The target is a YopX protein domain-containing protein from Flavobacterium.

Target sequence, possibly a single domain: MKYKDELVFIDNETGEKLIFNFNTWIEVIKGIIVKYTNKDSLEAEDLIMKRNFLMPETYNQVIFYSHDTEYHWAMLLVYGDNYWLNGINSDEPIDYLEWDQEYRKVNSLKEESFEFV

Starting nanobody, numbered sequentially rather than by an antibody scheme: EVQLVESGGGLVQAGESLRLSCAASGSTLSGYIVGWYRQPPGKQREGVAAISSIGRTKYAESVKGRFAISKANAKNTVYLQMNSLRPEDTAVYYCKVFTEPDAYWGQGTQVTVSS

Folding the sequences together gives this model.
């Protein structure tokens, strides 16, 4: 599967510009699954492929992805709908920010998945 | 298709409060992101507040500490509590729901704040 970074969207209603680093977003979600759950890399890839994130065509579609964290999306993929009501915390772990920054650096990913310009 | 109806707007004095409601039909709001936007006279529509699928909130800097967004899933309704209103808050207020394939707007409700 091929995801792209540096996708540009403009909200026609407000004029807000957004850069979506889609490949970075997907790779960070995959990394979270491997780091913070009992799934391995192949299982994480399978979960992402089955979810079938479509290439966004509009600003609104990107906002739908952006309002919840990469951690939320990872937990949603592994544990399913309403996971936060069933004993799985939606808050990022204490070490998450440090792990996230290092993960992006080591894997040559963008520093941000969403850039509001 | 989701249909949204805003209510609760009106004419108030500076410093007063209003509570806007956005009632949804045609689909549940649980699992979706809902935002409040406003369009001041002669200006572009701007974001005011948003609530995520899991209840996390975000606010425009100009309204932080004065406005509070909330969601009542049992009533399929999102609220905007607006306190300490100022004349610059005068606008038509719209709710917007973001679903994965598309987004839907309400028709808007007028808020006018006189000095």
């Amino acid at each position: 599967m091929k995801y792209k970074d540096e996708l540009v969207f403009i909200d026609n209603e407000t004029g807000e510009k957004l850069i979506f680093n889609f490949n970075t977003w997907i790779e960070v979600i995959k990394g979270i699954i491997v780091k913070y759950t009992n799934k391995d890399s192949l299982e994480a890839e399978d979960l992402i492929m089955k979810r079938n994130f479509l290439m966004p065509e509009t600003y609104n579609q990107v906002i739908f992805y952006s309002h919840d964290t990469e951690y939320h999306w990872a937990m949603l993929l592994v544990y399913g709908d309403n996971y936060w009501l069933n004993g799985i915390n939606s808050d990022e772990p204490i070490d998450y920010l440090e792990w996230d920054q290092e993960y992006r650096k080591v894997n040559s990913l963008k520093e941000e998945s969403f850039e509001f310009v | 298709e989701v249909q949204l109806v805003e209510s609760g707007g009106g004419l108030v004095q500076a410093g007063e409060s209003l509570r806007l409601s956005c009632a949804a039909s045609g689909s549940t709001l649980s699992g979706y992101i809902v935002g409040w936007y406003r369009q001041p006279p002669g200006k572009q529509r701007e974001g005011v507040a948003a609530i995520s699928s899991i209840g996390r909130t975000k606010y425009a800097e100009s309204v932080k500490g004065r406005f509070a967004i909330s969601k009542a899933n049992a009533k399929n309704t999102v609220y905007l509590q607006m306190n300490s209103l100022r004349p610059e808050d005068t606008a038509v207020y719209y709710c917007k729901v973001f679903t994965e394939p598309d987004a839907y707007w309400g028709q808007g409700t007028q808020v006018t704040v006189s000095s």

All structures and binding effects here come from computation, not experiment.

## Variant 1: Y32G, I54L, T99I

The binder's Y32 (CDR1) and T99 (CDR3) graze target F64, while its I54 (CDR2) packs against target W84. What happens with Y32G, I54L and T99I?

Result: Computed binding drops sharply, and the starting design remains the parent sequence. No reliable complex emerges, so the contacts cannot show which change is responsible.

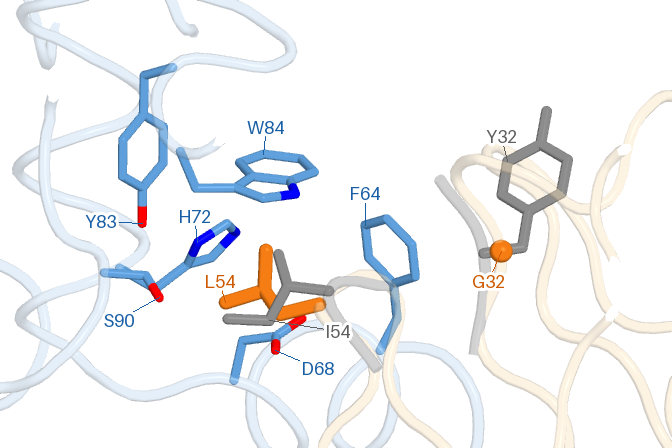
I54L and Y32G, overlaid on the parent's pose near target F64 and W84, with old side chains gray, new ones orange and target residues blue. In every panel, a dashed line is a polar contact in that particular model; a bond that most other predictions lack is treated as absent in the text.

## Variant 2: I33V, I54L

In CDR1, binder I33 rests on the target's helical F64 and H67. How does shortening it with I33V fare alongside I54L?

Result: The pair is expected to reduce affinity. Binder L54 reaches target D68, H72, W84 and S90, but V33 keeps only H67. Losing F64 may cost more than the leucine adds.

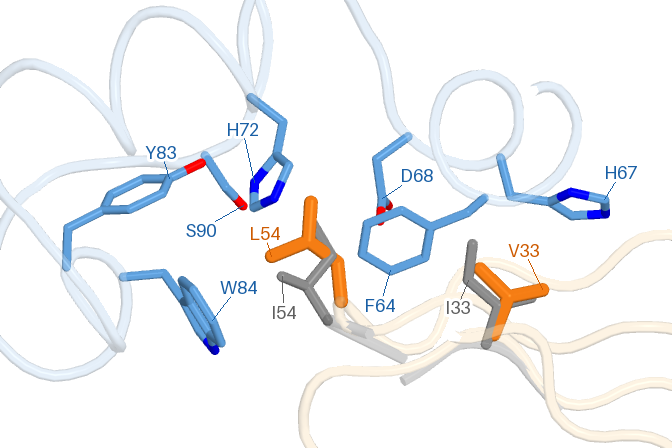
I54L and I33V beside target F64, H67 and W84.

## Variant 3: S52T, S53T, F98M

The CDR2 serines S52 and S53 hydrogen-bond to target D68, and CDR3's F98 lies against target N60 and I63. What do S52T, S53T and F98M do?

Result: The variant is inferior by the score. Both threonines still bond to D68, but M98 only brushes the target, and binder P101 loses its backbone bond to target Q61. Flexible methionine may fill the space less well than a flat ring.

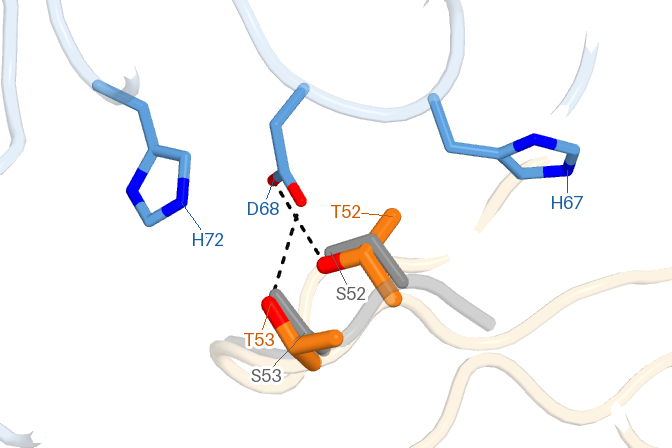
S52T and S53T near target H67, D68 and H72.

## Variant 4: S52R, I54L

Binder S52 bonds to target D68, and I54 sits on target W84. What follows from S52R with I54L?

Result: The changes are predicted to be strongly deleterious, leaving no dependable pose. Arginine could pair with an aspartate in principle, but it may be too large here.

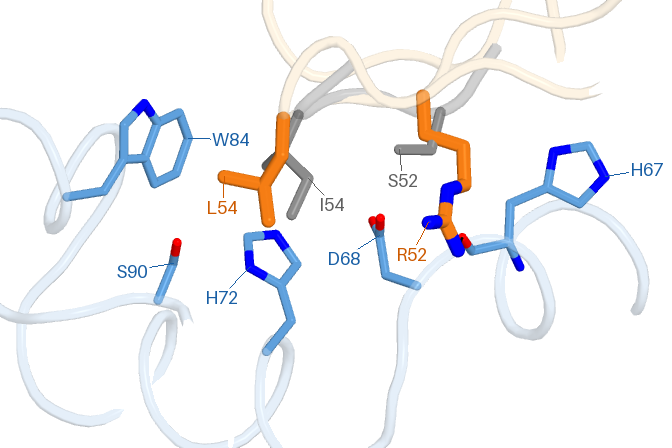
I54L and S52R near target H67, D68 and W84.

## Variant 5: S52H, K96T

Binder S52 and K96 (CDR3) hydrogen-bond to target D68 and N60, respectively. How do S52H and K96T affect the design?

Result: Predicted affinity falls steeply, and the binder's placement becomes uncertain. Histidine may crowd D68, and threonine is probably too short to reach N60.

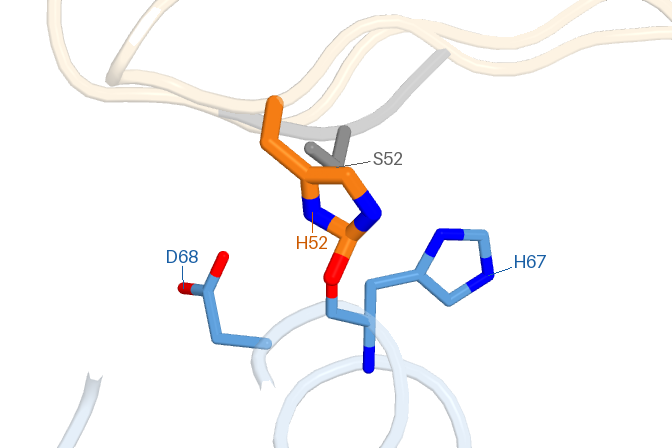
S52H beside target H67 and D68.

## Variant 6: I33V, I54F, R56K

Binder I33 touches target F64 and H67, and I54 touches W84. CDR2's R56 forms a salt bridge with target D91 and bonds to the S90 backbone. What about I33V, I54F and R56K?

Result: This variant is far inferior by the score. F54 packs against target D68, H72 and W84, but V33 loses F64 and K56 finds no stable partner. Lysine keeps the charge, yet may lack the reach and bonding geometry of arginine.

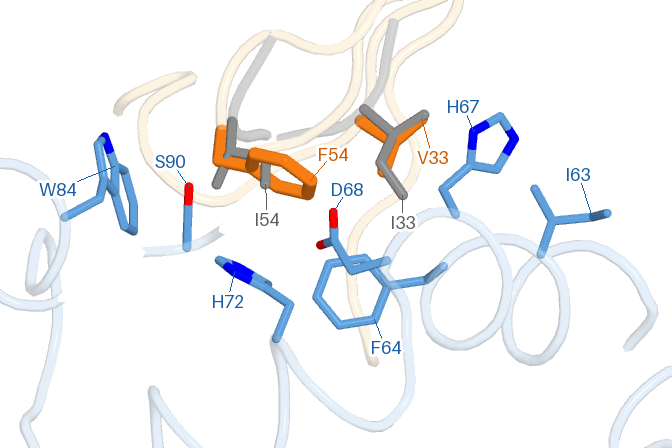
I54F and I33V near target F64, H67, H72 and W84.

## Variant 7: T99I, E100T

Binder T99 skims target F64. Its CDR3 neighbor E100 forms a salt bridge with target R51, packs against F64 and hydrogen-bonds to Y65. What comes of T99I and E100T?

Result: They are expected to reduce affinity greatly, and no convincing pose remains. Short, neutral threonine cannot replace the salt bridge, although T99I may also contribute.

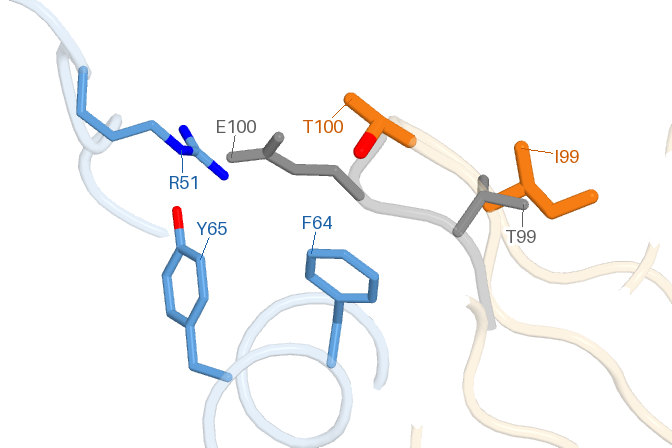
E100T and T99I, overlaid on the parent's pose near target R51, F64 and Y65.

## Variant 8: I33A, A50L, S52D

Binder I33 and A50 (CDR2) both touch target H67, while S52 bonds to D68. How does the design respond to I33A, A50L and S52D?

Result: Computed binding goes far down, with no trustworthy complex. Aspartate would put a negative charge beside target D68, and the other changes may upset the fit around H67.

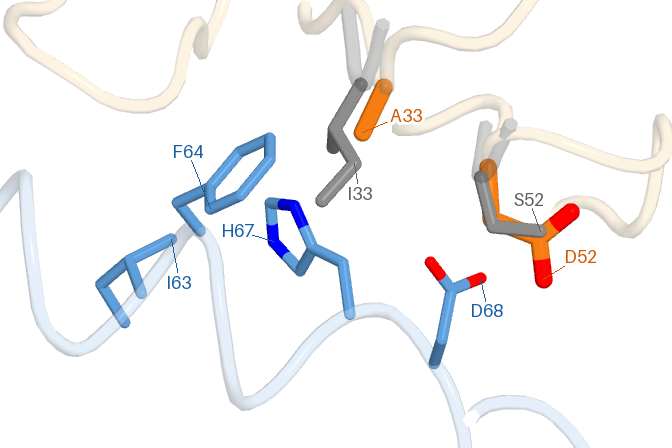
I33A and S52D near target F64, H67 and D68.

## Variant 9: I33V, P101E

Binder I33 contacts target F64 and H67, and the backbone of P101 in CDR3 bonds to target Q61. What is the effect of I33V with P101E?

Result: The pair is expected to enhance affinity and becomes the parent sequence. V33 holds both contacts this time, while E101 itself makes only glancing ones. Binder F98 gains target F64, and E100 gains target L54 and a backbone bond to Q61. Removing proline may let CDR3 settle more closely.

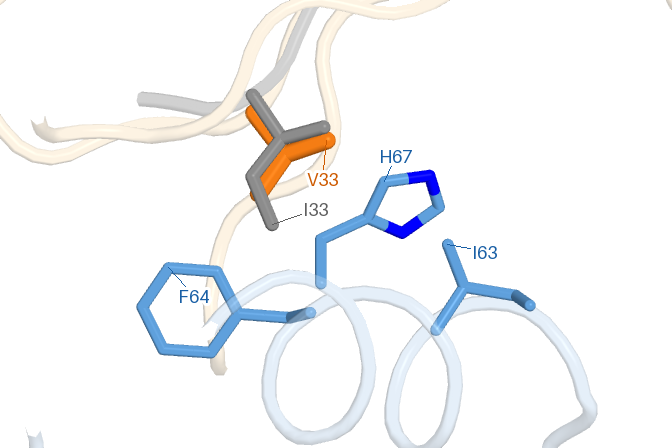
I33V beside target I63, F64 and H67.

## Variant 10: Y32N, S53Y, K58F

Binder Y32 grazes target F64, S53 bonds to D68, and K58 in CDR2 lightly touches S66 and H67. Where do Y32N, S53Y and K58F lead?

Result: Computed binding goes up, and all three enter the parent sequence. N32 still only grazes F64. Y53 bonds to D68 through its backbone and covers target H72, L76 and W84, while F58 packs against H67. Added packing may outweigh binder R56's lost bonds to target S90 and D91.

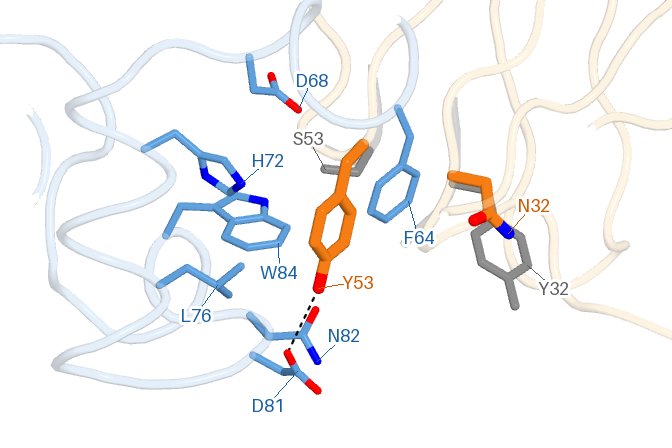
S53Y and Y32N near target F64, D68, H72 and W84.

## Variant 11: K96T, T99I

Binder K96 still bonds to target N60, and T99 lies at the edge of F64. How do K96T and T99I fare together?

Result: They are predicted to be highly deleterious, with no reliable pose. Each has also accompanied a lost pose before, so both are suspect, though neither is tested alone.

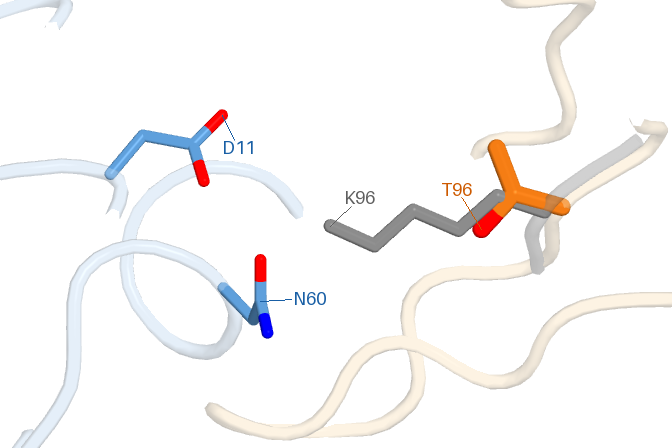
K96T, overlaid on the parent's pose near target D11 and N60.

## Variant 12: G31N, F98I

Binder G31 in CDR1 brushes target F64, and F98 rests on N60 and I63. What do G31N and F98I bring?

Result: Predicted affinity declines sharply. I98 touches target N60, I63 and F64, N31 stays peripheral, and the binder's framework Y37 leaves target T14. These modest shifts do not explain so large a drop.

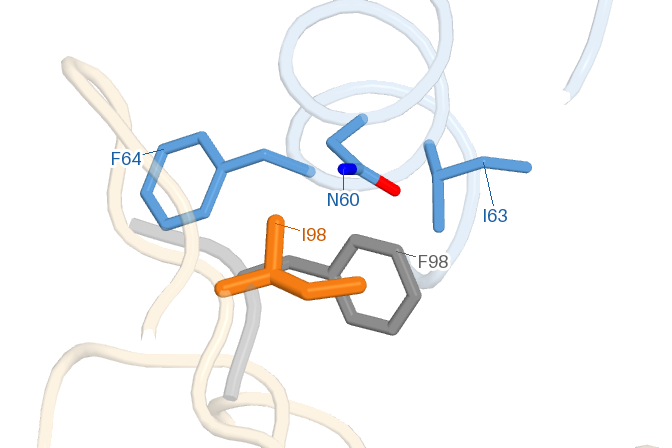
F98I against target N60, I63 and F64.

## Variant 13: N32E, Y53E, F98E

Binder N32 skims target F64, Y53 covers H72, L76 and W84, and F98 meets N60 and I63. What if all become acidic, through N32E, Y53E and F98E?

Result: The variant is much inferior by the score. E53 sits near the like-charged target D68, E98 loses firm packing, and binder Y37 and Q44 let go of target T14. Repulsion and charge against a largely nonpolar surface are plausible causes.

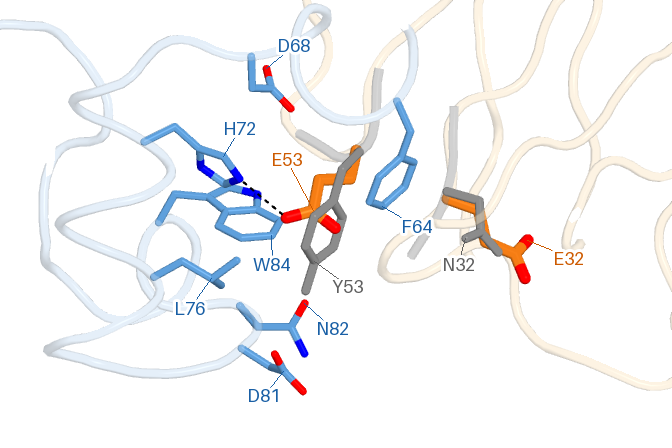
Y53E and N32E near target F64, D68, H72 and W84.

## Variant 14: V33P, Y53S

Binder V33 packs against target I63, F64 and H67, and Y53 against H72, L76 and W84. What happens with V33P and Y53S?

Result: Computed binding goes down. S53 bonds to target D68 but gives up the ring's packing. P33 loses I63, and binder F58 slips off H67. Proline may distort this part of CDR1, though the effects are not separated.

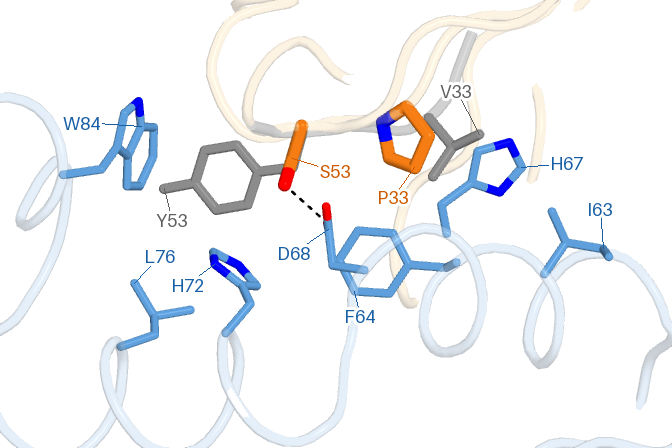
Y53S and V33P near target I63, F64, H67 and D68.

## Variant 15: S52L, I54E, E101D

Binder S52 touches target H67 and bonds to D68, I54 packs against D68, H72 and W84, and E101's backbone bonds to Q61. How do S52L, I54E and E101D perform?

Result: A large loss of affinity is expected, and no credible pose is found. Leucine removes a hydroxyl that bonds to D68, and glutamate would bring like charge near that same aspartate.

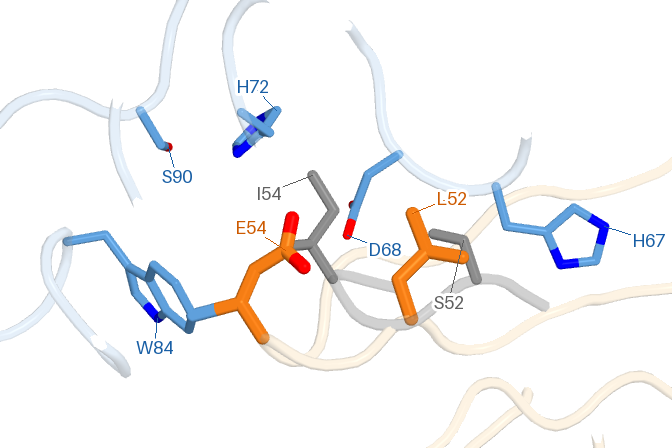
I54E and S52L near target H67, D68 and W84.

## Variant 16: F98Y, E101P

Binder F98 lies on target N60 and I63, and E101 makes a backbone bond to Q61. What follows from F98Y and E101P, which restores the original proline?

Result: The pair is predicted to be strongly deleterious. Both positions keep their contacts, which leaves the drop unexplained. Proline's rigidity and the added hydroxyl are both candidates.

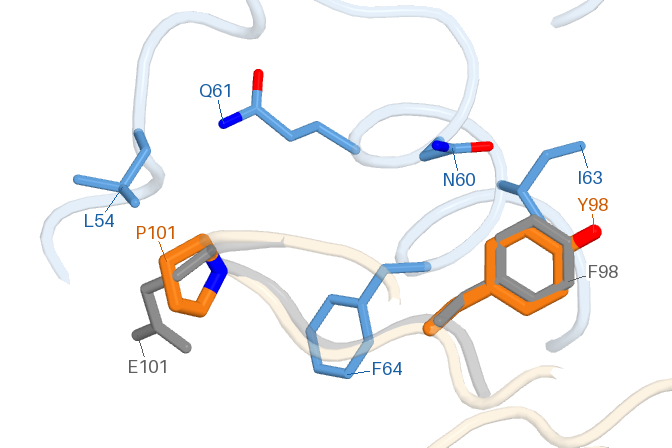
F98Y and E101P near target N60, Q61 and I63.

## Variant 17: I54T, E101L

Binder I54 sits among target D68, H72 and W84, while E101 reaches Q61 through its backbone. What do I54T and E101L do?

Result: They are predicted to be neutral, so the parent sequence stands. T54, branched like isoleucine, keeps the packing and adds a hydrogen bond to D68. L101 retains the backbone bond, suggesting that charge is unnecessary there.

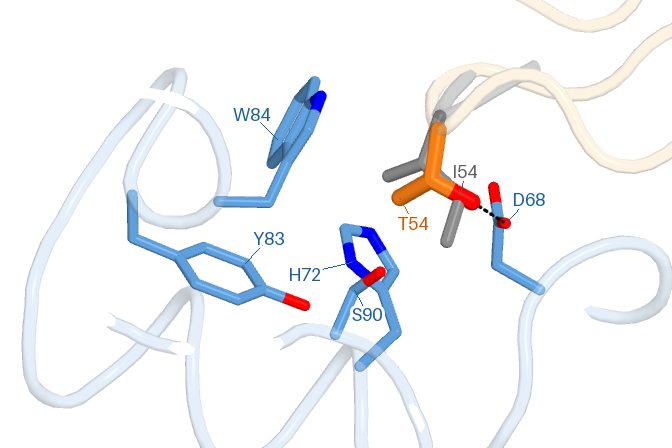
I54T among target D68, H72 and W84.

## Variant 18: G31Q, R56Y, F98Y

Binder G31 grazes target F64, R56 now only skirts H67, D68, T69 and S90, and F98 touches N60 and I63. How do G31Q, R56Y and F98Y compare?

Result: Computed binding is essentially unchanged, and the parent sequence is kept. Q31 bonds to target D81 and Y56 packs against D68 and T69, perhaps offsetting lost framework contacts with target E13 and T14. Y98 keeps its partners, so tyrosine seems tolerable in this setting.

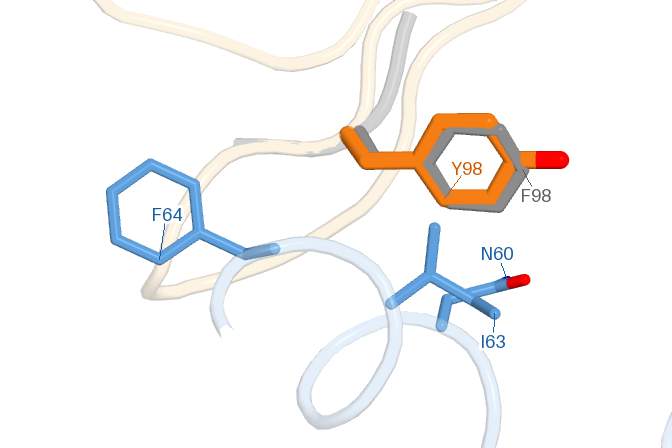
F98Y beside target N60, I63 and F64.

## Variant 19: G31P, Y53S

Binder G31 brushes target F64, and Y53 bonds to D68 while covering H72, L76 and W84. What comes of G31P with Y53S?

Result: The variant is superior by the score and becomes the parent sequence. S53 keeps the backbone bond to D68 without the ring's packing, and P31 still only brushes F64, so contacts do not explain the gain. Proline may stiffen CDR1 in a useful shape. Evidently the tyrosine is dispensable here.

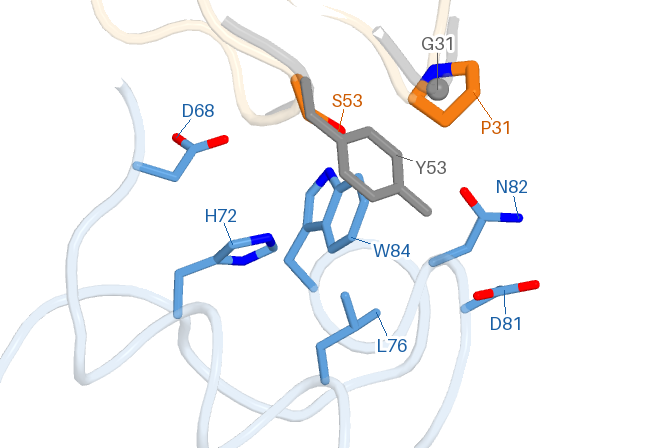
Y53S and G31P near target D68, H72 and W84.

## What this target wants

The best design is variant 19, which carries G31P, Y32N, I33V, K58F and P101E. It has a confidently modeled interface and far better predicted binding than the start.

Final sequence: EVQLVESGGGLVQAGESLRLSCAASGSTLSPNVVGWYRQPPGKQREGVAAISSIGRTFYAESVKGRFAISKANAKNTVYLQMNSLRPEDTAVYYCKVFTEEDAYWGQGTQVTVSS

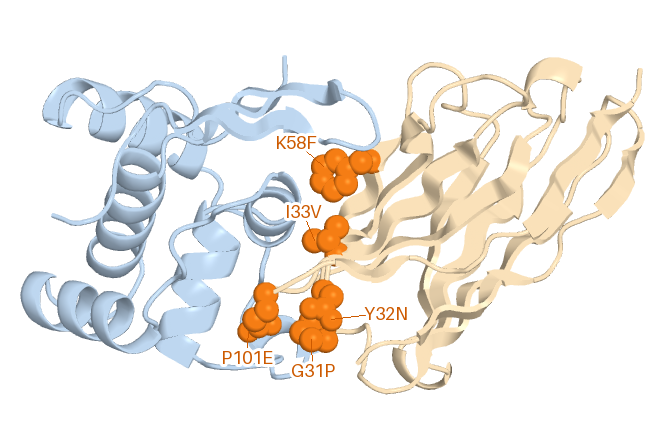
The final complex, with the target pale blue, the binder pale orange and side chains that differ from the start as orange spheres.

The predictions favor nonpolar cover for the target's helical N60–H67 stretch: valine at binder position 33, an aromatic ring at 98 and phenylalanine at 58. Around it, they favor keeping binder K96 for target N60 and E100 for target R51 and Y65. Position 101 bonds through its backbone, and both glutamate and leucine appear to fit. Binder framework residues Y37, Q44 and W105 support the interface at target E13 and T14.

At target D68, the predictions favor a small hydroxyl at binder position 52, serine or tyrosine at 53, and a branched isoleucine or threonine at 54, which also packs against target H72 and W84. Proline at 31 belongs to the best combination.

They disfavor bulk at binder position 52, acidic residues at 52–54, nonaromatic residues at 98, threonine at 96 or 100, isoleucine at 99, and proline at 33 or 101. Because every variant combines changes, these preferences are inferences from the overall pattern.